A proline in a surface loop marks this binding site on the HTH LytTR-type domain of the positive alginate biosynthesis regulatory protein from Pseudomonas aeruginosa. The binder is a 117-residue nanobody (VHH), numbered sequentially rather than by an antibody scheme. However plausible they look, all structures and binding effects here are computed, not measured.

Target sequence: ISARTRKGIELIPLEEVIFFIADHKYVTLRHAQGEVLLDEPLKALEDEFGERFVRIHRNALVARERIERLQRTPLGHFQLYLKGLDGDALTVSRRHVAGVRRLMHQ

Starting nanobody: EVQLVESGGGLVQPGRSLTLSCAASGSISSNIIMGWYRQAPGKQRELVAAILGSSTKYADSVKGRFTISRDNAKNSIYLQMNSLRPEDTALYYCARWDLGIIAREYWGQGTQVTVSS

Backbone model:
């Protein structure tokens, strides 16, 4: 995938990407070496890379191969832990929990 | 970084009451679950009570005796423990789950409650 950085356009291997998170005007790509901002909407990224990435939240796509575990909070929310994110998790929205569970049973 | 500091533990006789407090260094007002867990020696840590907004949850063993509350202005939660029993003896932990897209959980160091005659 091509990304604009301070050094210009950079190609980032898809296998290094951990997640895409949309925030108002931009999508943040998190990868092994850091984060970059993308102009593409999350839907376009989902349509192009859906074999490798799953939607877990209205504003988040995660790499399927990096999913480690799904943890339920005391009040029934779900948090997804990913390889490469020390200590942090991502919130899974209610409508996406079933899809995430199916991926983890494969 | 959020810090959680518990207070209010102690030694009390059965049937008495205690109030535990947990002060958070950051805001607790939105998309944040706060709660109390306890762990007795040789047992697994168990949920006592949790609160998110106006929603609460209690362990069956404490329903009707314990009440969780929050004061958003003071970034604090409380556990009112009434009718204490010896089986309530445990190390009580304050816990926090941030429910933003990037989620985090935080734990305090615990405060000891001992119920003994």
């Amino acid at each position: 995938i091509s990304a604009r950085t301070r050094k210009g356009i950079e190609l980032i291997p898809l296998e290094e990407v951990i997640f895409f998170i949309a925030d108002h005007k931009y999508v943040t790509l998190r990868h092994a070496q850091g984060e970059v901002l993308l102009d593409e909407p999350l839907k376009a990224l989902e349509d192009e890379f859906g074999e490798r990435f799953v939607r877990i939240h209205r504003n988040a796509l995660v790499a399927r191969e990096r999913i480690e575990r799904l943890q339920r909070t005391p009040l029934g929310h779900f948090q997804l832990y990913l390889k490469g994110l020390d200590g942090d998790a991502l919130t899974v929205s209610r409508r996406h929990v079933a899809g995430v569970r199916r991926l983890m049973h494969q | 970084e959020v810090q959680l500091v518990e207070s209010g533990g102690g030694l009390v006789q059965p049937g008495r009451s205690l109030t535990l407090s947990c002060a958070a260094s950051g805001s607790i007002s939105s998309n944040i679950i706060m709660g109390w867990y306890r762990q007795a020696p040789g047992k697994q840590r168990e949920l006592v009570a949790a609160i998110l907004g106006s929603s609460t949850k209690y362990a069956d063993s404490v329903k009707g005796r314990f009440t969780i509350s929050r004061d958003n202005a003071k970034n604090s939660i409380y556990l009112q423990m009434n009718s204490l029993r010896p089986e309530d003896t445990a190390l009580y932990y304050c816990a926090r789950w941030d429910l933003g897209i990037i989620a985090r959980e935080y734990w305090g160091q615990g405060t000891q409650v001992t119920v003994s005659s």

That proline, target P74, starts out surrounded by binder Y37, L47, A50 and W97. The nanobody's CDR3 runs along a target strand, making backbone hydrogen bonds to A89 and T91. Each round makes its swaps in the current lead, the best nanobody so far.

## Round 1: A103→Q

The predicted effect of A103→Q on binding, judged against the starting design, is a large reduction. This CDR3 alanine rests against target Q79 and A89 while its backbone pairs with A89. With glutamine, the nanobody cannot be placed reliably, perhaps because a long side chain does not fit so close to the strand.

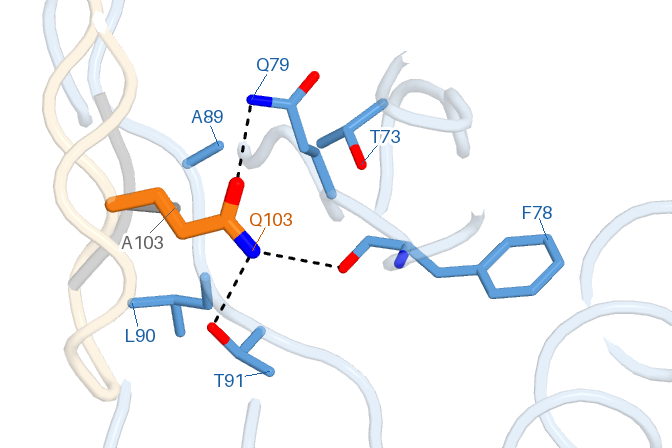
A103→Q, with the old side chain gray, the new one orange and target residues, including Q79, A89 and T91, blue. The close-ups each come from a single predicted structure, whose polar contacts are dashed; a bond that most other predictions lack is treated as absent in the text.

## Round 2: I102→L

With I102→L, the modelled complex seems more loosely bound. The CDR3 isoleucine touches target I21, D88 and L90, whereas the leucine variant has no dependable binding geometry. The two are similar in size and hydrophobicity, so shape may matter: isoleucine branches at the beta carbon, which suits an extended backbone.

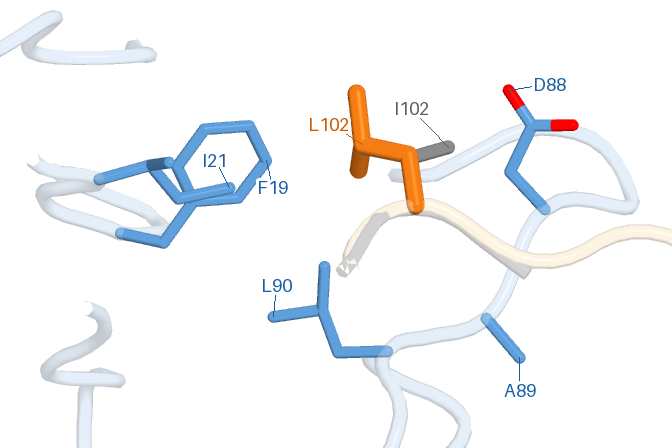
I102→L beside target F19, I21, D88 and L90.

## Round 3: I101→L

I101→L, when placed in the current lead, leaves predicted binding where it was. Leucine keeps this CDR3 position's contacts with target I21, H57 and N59 and its backbone hydrogen bond to T91. It also reaches target A60, and binder R104 gains a hydrogen bond to the backbone of target D86. These additions bring no clear benefit, so isoleucine stays.

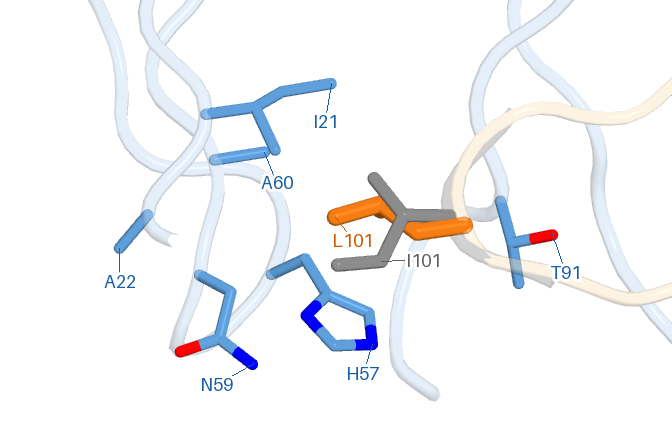
I101→L among target I21, H57, N59 and A60.

## Round 4: I101→V

Model output for I101→V shows impaired binding. Isoleucine spans target I21, H57 and N59, but valine yields no trustworthy arrangement to compare. Since leucine is tolerated, the likely problem is that valine, one carbon smaller, cannot fill this patch.

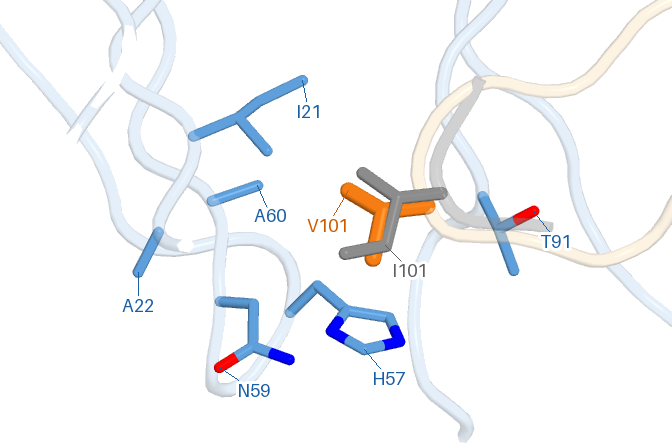
I101→V with target I21, H57, N59 and T91.

## Round 5: A103→T

Judged against the current lead, the computed effect of A103→T on binding is neutral. Backbone pairing with target A89 persists, while alanine's packing gives way to hydrogen bonds with target Q79 and the A89 backbone. Binder W97 also loses contact with target T73. Gains and losses may cancel, and the lead is unchanged.

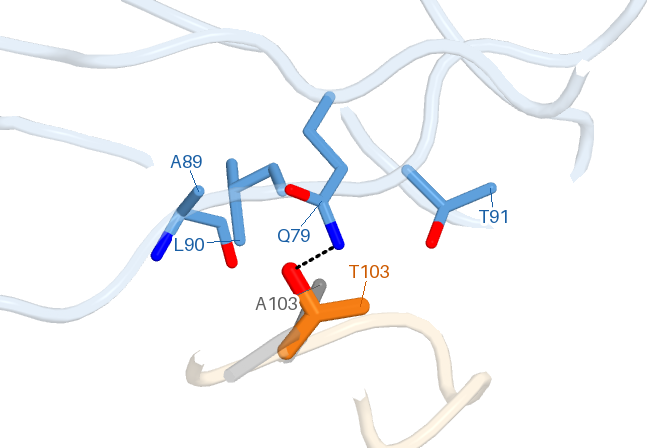
A103→T next to target Q79, A89 and T91.

## Round 6: A103→P

With A103→P, the predicted complex seems far more loosely bound. Alanine's backbone pairs with target A89, and the proline variant finds no convincing placement. Proline lacks an amide hydrogen and restricts the backbone, either of which could disrupt that pairing.

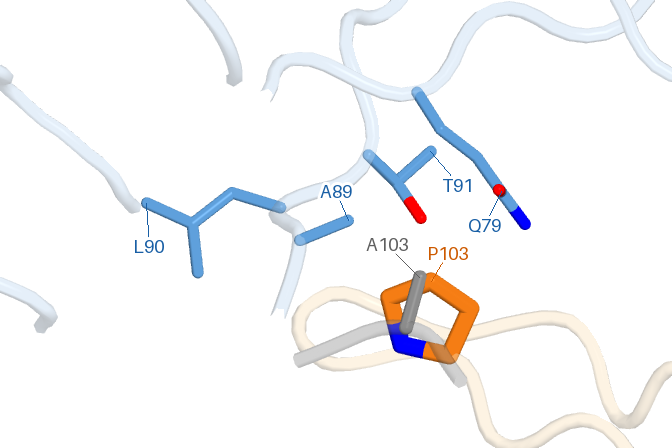
A103→P alongside target Q79, A89 and L90.

## Round 7: I33→E/A103→T

I33→E/A103→T, when placed in the current lead, shifts predicted binding very favorably. In CDR1, I33 lies against target T73 and L75. Glutamate keeps the L75 contact and hydrogen-bonds to T73 and the L75 backbone, although binder K57 loses touch with L75. In CDR3, T103 retains alanine's contacts and adds a hydrogen bond to target T91.

Because A103→T alone is neutral, the gain probably comes from glutamate satisfying polar groups on the target loop, though it may need the threonine alongside it. Both swaps are carried forward.

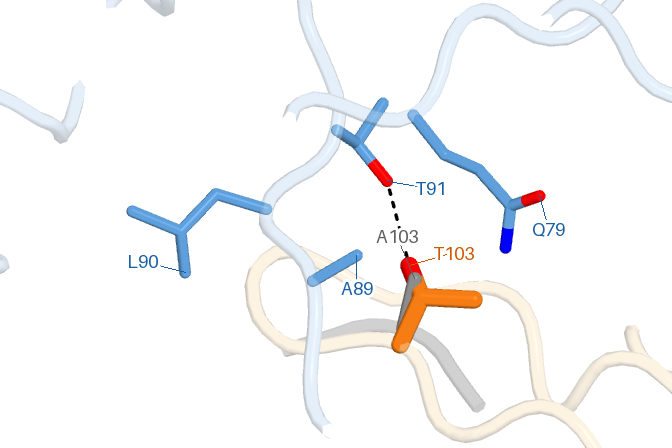
The A103→T swap of this pair, with target Q79, A89 and T91.

## Round 8: E105→I

Model output for E105→I shows essentially unaltered binding. This CDR3 glutamate hydrogen-bonds to target Y81, and isoleucine substitutes a nonpolar contact, plausibly because tyrosine offers both a hydroxyl and a ring. Among other shifts, binder L52 picks up target L75 and H77, and binder I102 trades target D88 for F19. The lead keeps E105.

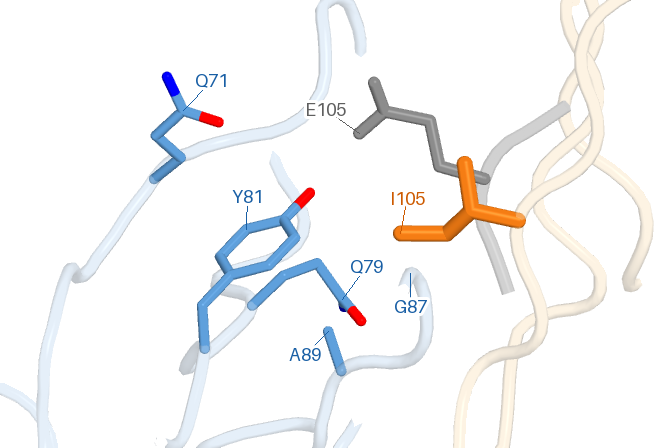
E105→I near target Q71, Q79 and Y81.

## Round 9: I32→T

The expected effect of I32→T on binding, relative to the current lead, is an improvement. Neither side chain at this CDR1 position touches the target consistently. Elsewhere, binder L52 gains contact with target H77, and binder K57 comes near the similarly charged target R72. These changes do not clearly explain the gain. T32 joins the lead.

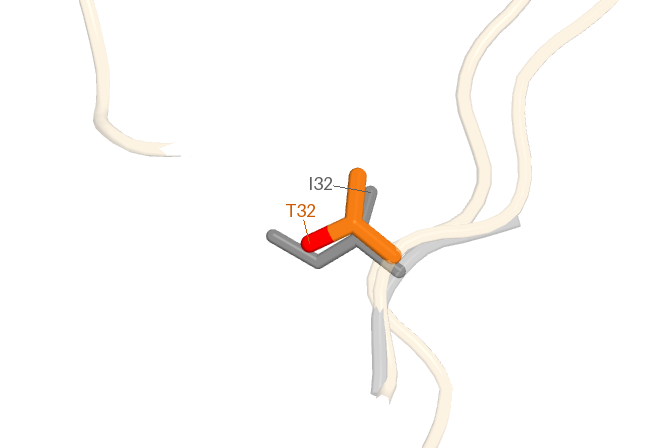
I32→T, with no target residue near enough to be drawn.

## Round 10: I102→E

With I102→E, the modelled complex seems less tightly bound. In the current lead, I102 sits against target I21 and D88. Glutamate touches target I21 and L90 and forms a salt bridge with target R30, but also approaches the negative target E35. Binder K57 loses its hydrogen bond to the target P74 backbone. Repulsion and the cost of putting a charge on a hydrophobic patch may outweigh the salt bridge.

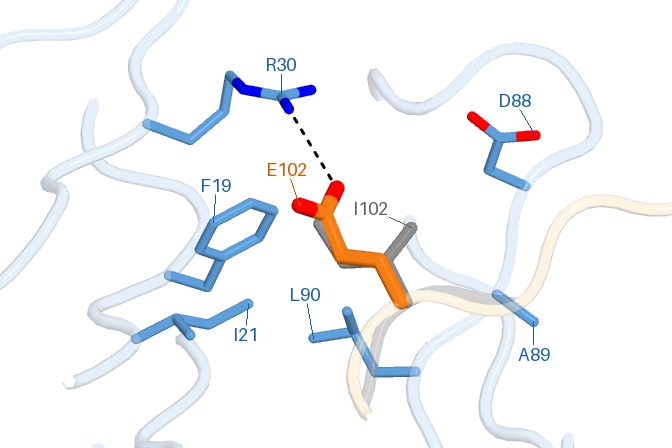
I102→E with target I21, R30, D88 and L90.

## Round 11: I102→S

Placing I102→S in the current lead shifts computed binding very unfavorably. Serine gives up isoleucine's contact with target I21 and only grazes D88, A89 and L90. Its binder neighbor I101 also loses target H57 and N59. A small polar side chain apparently leaves the patch uncovered and loosens the adjacent part of CDR3.

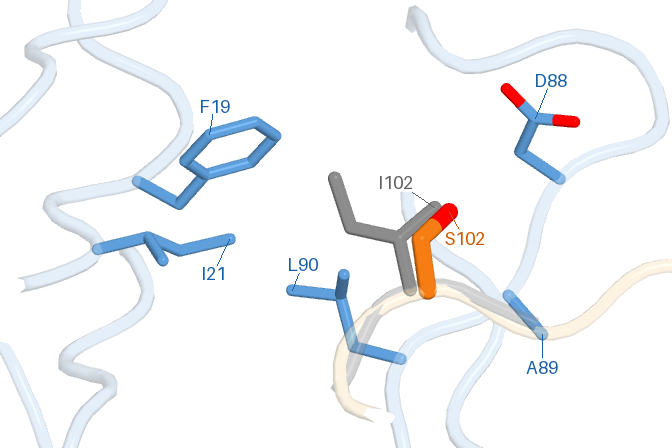
I102→S beside target I21, D88, A89 and L90.

## Round 12: I102→V

For I102→V, the model reports about the same binding. Valine leans on target L90 instead of I21 and D88, and binder S55 gains contact with target L75. Given the results for leucine, glutamate and serine, the position seems to prefer a hydrophobic, beta-branched residue. Isoleucine is retained.

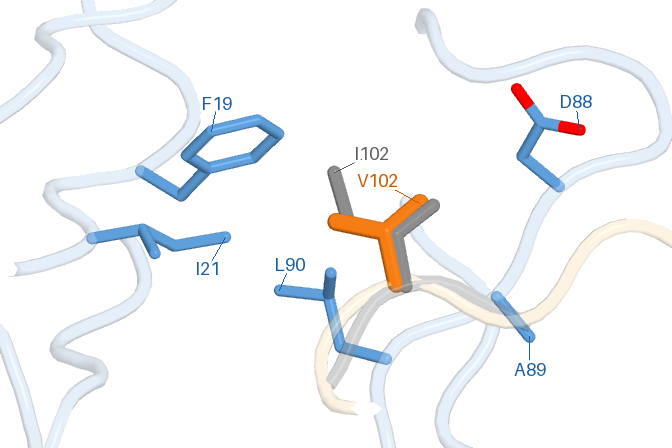
I102→V near target F19, I21 and L90.

## Round 13: L52→Q

The predicted effect of L52→Q, judged against the current lead, is a slight improvement in binding. This CDR2 leucine rests against target H77, whereas glutamine hydrogen-bonds to it, and binder S55 comes into contact with target L75. An amide can partner a histidine ring nitrogen, which may account for the small gain. Q52 is carried forward.

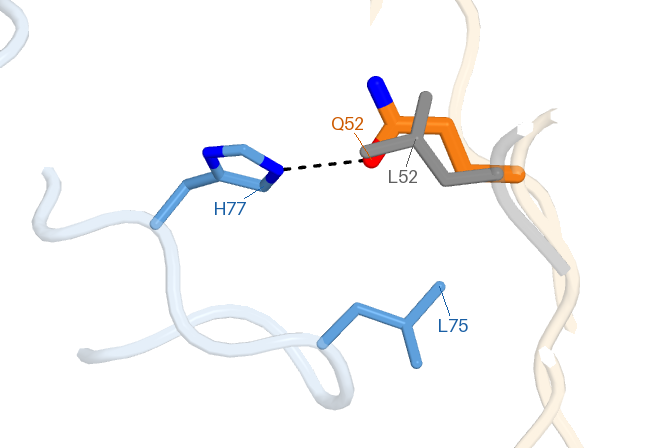
L52→Q with target L75 and H77.

## Round 14: R104→L

With R104→L, the computed complex seems more loosely bound. The CDR3 arginine both touches target D88 and forms a salt bridge with it. Leucine keeps the contact but cannot pair with the charge, and binder I102 loses its own contact with D88. The missing salt bridge is the likeliest cause, and arginine stays.

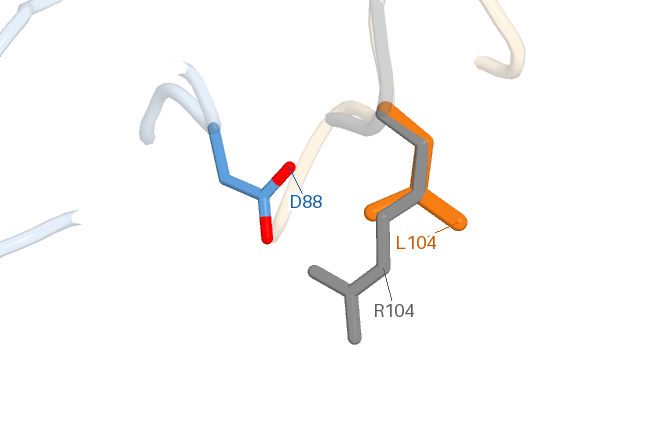
R104→L next to target D88.

## Round 15: I101→L

I101→L, placed in the updated lead, leaves predicted binding about where it was. As in round 3, leucine preserves the contacts with target I21, H57, N59 and T91 and adds A60. This time binder R104 loses its packing against target D88. The two isomers appear interchangeable here, and the swap is not kept.

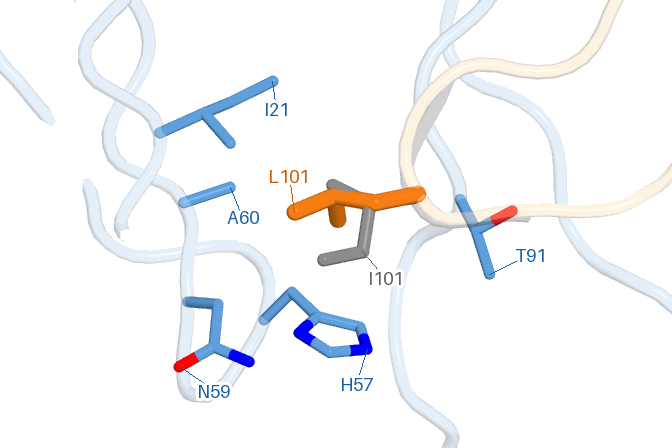
I101→L among target I21, H57, N59, A60 and T91.

## Round 16: T103→S

Model output for T103→S shows little change in binding. Threonine hydrogen-bonds to target Q79 and T91. Serine keeps the Q79 bond and the backbone pairing with target A89, but exchanges the T91 bond for another to the A89 backbone. Threonine's methyl group looks dispensable, though the lead retains T103.

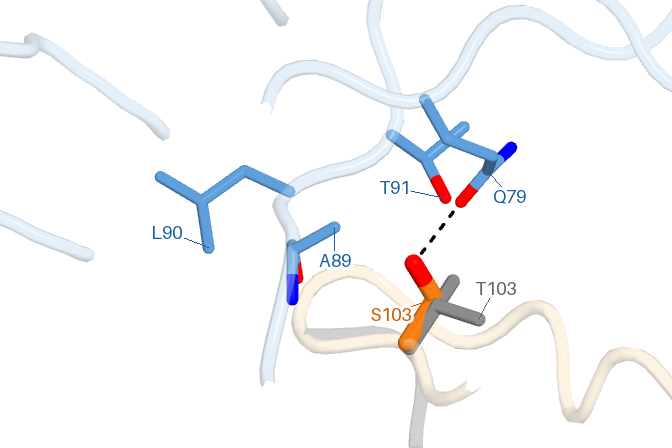
T103→S alongside target Q79, A89 and T91.

## The resulting design

The best design overall is the lead from round 13. It carries I32→T/I33→E/L52→Q/A103→T and is predicted to bind far better than the starting nanobody.

Final sequence: EVQLVESGGGLVQPGRSLTLSCAASGSISSNTEMGWYRQAPGKQRELVAAIQGSSTKYADSVKGRFTISRDNAKNSIYLQMNSLRPEDTALYYCARWDLGIITREYWGQGTQVTVSS

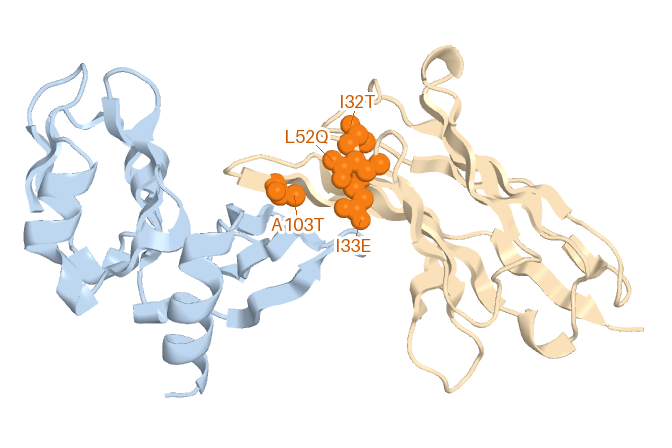
The whole final complex, with the target pale blue, the binder pale orange and side chains that differ from the start as orange spheres.

## What the target wants

The predictions favor a CDR3 whose backbone pairs with target A89 and T91. Binder position 101 suits isoleucine or leucine against target I21, H57 and N59, while 102 suits isoleucine or valine on the patch around target I21 and L90. Position 103 accepts compact alanine, threonine or serine. Arginine at 104 complements target D88, and 105 tolerates either glutamate or isoleucine beside target Y81.

At the target's proline loop, the favored design keeps binder Y37, L47, A50 and W97 around P74, although no round varies them, and adds polar partners nearby. Binder E33, introduced with T103 in the largest predicted gain, bonds to target T73 and the L75 backbone. Binder Q52 adds a little at target H77, and binder T32 helps without a steady contact.

The predictions argue against valine at binder position 101, against leucine, glutamate and especially serine at 102, against glutamine or proline at 103, and against trading the charge at 104 for leucine.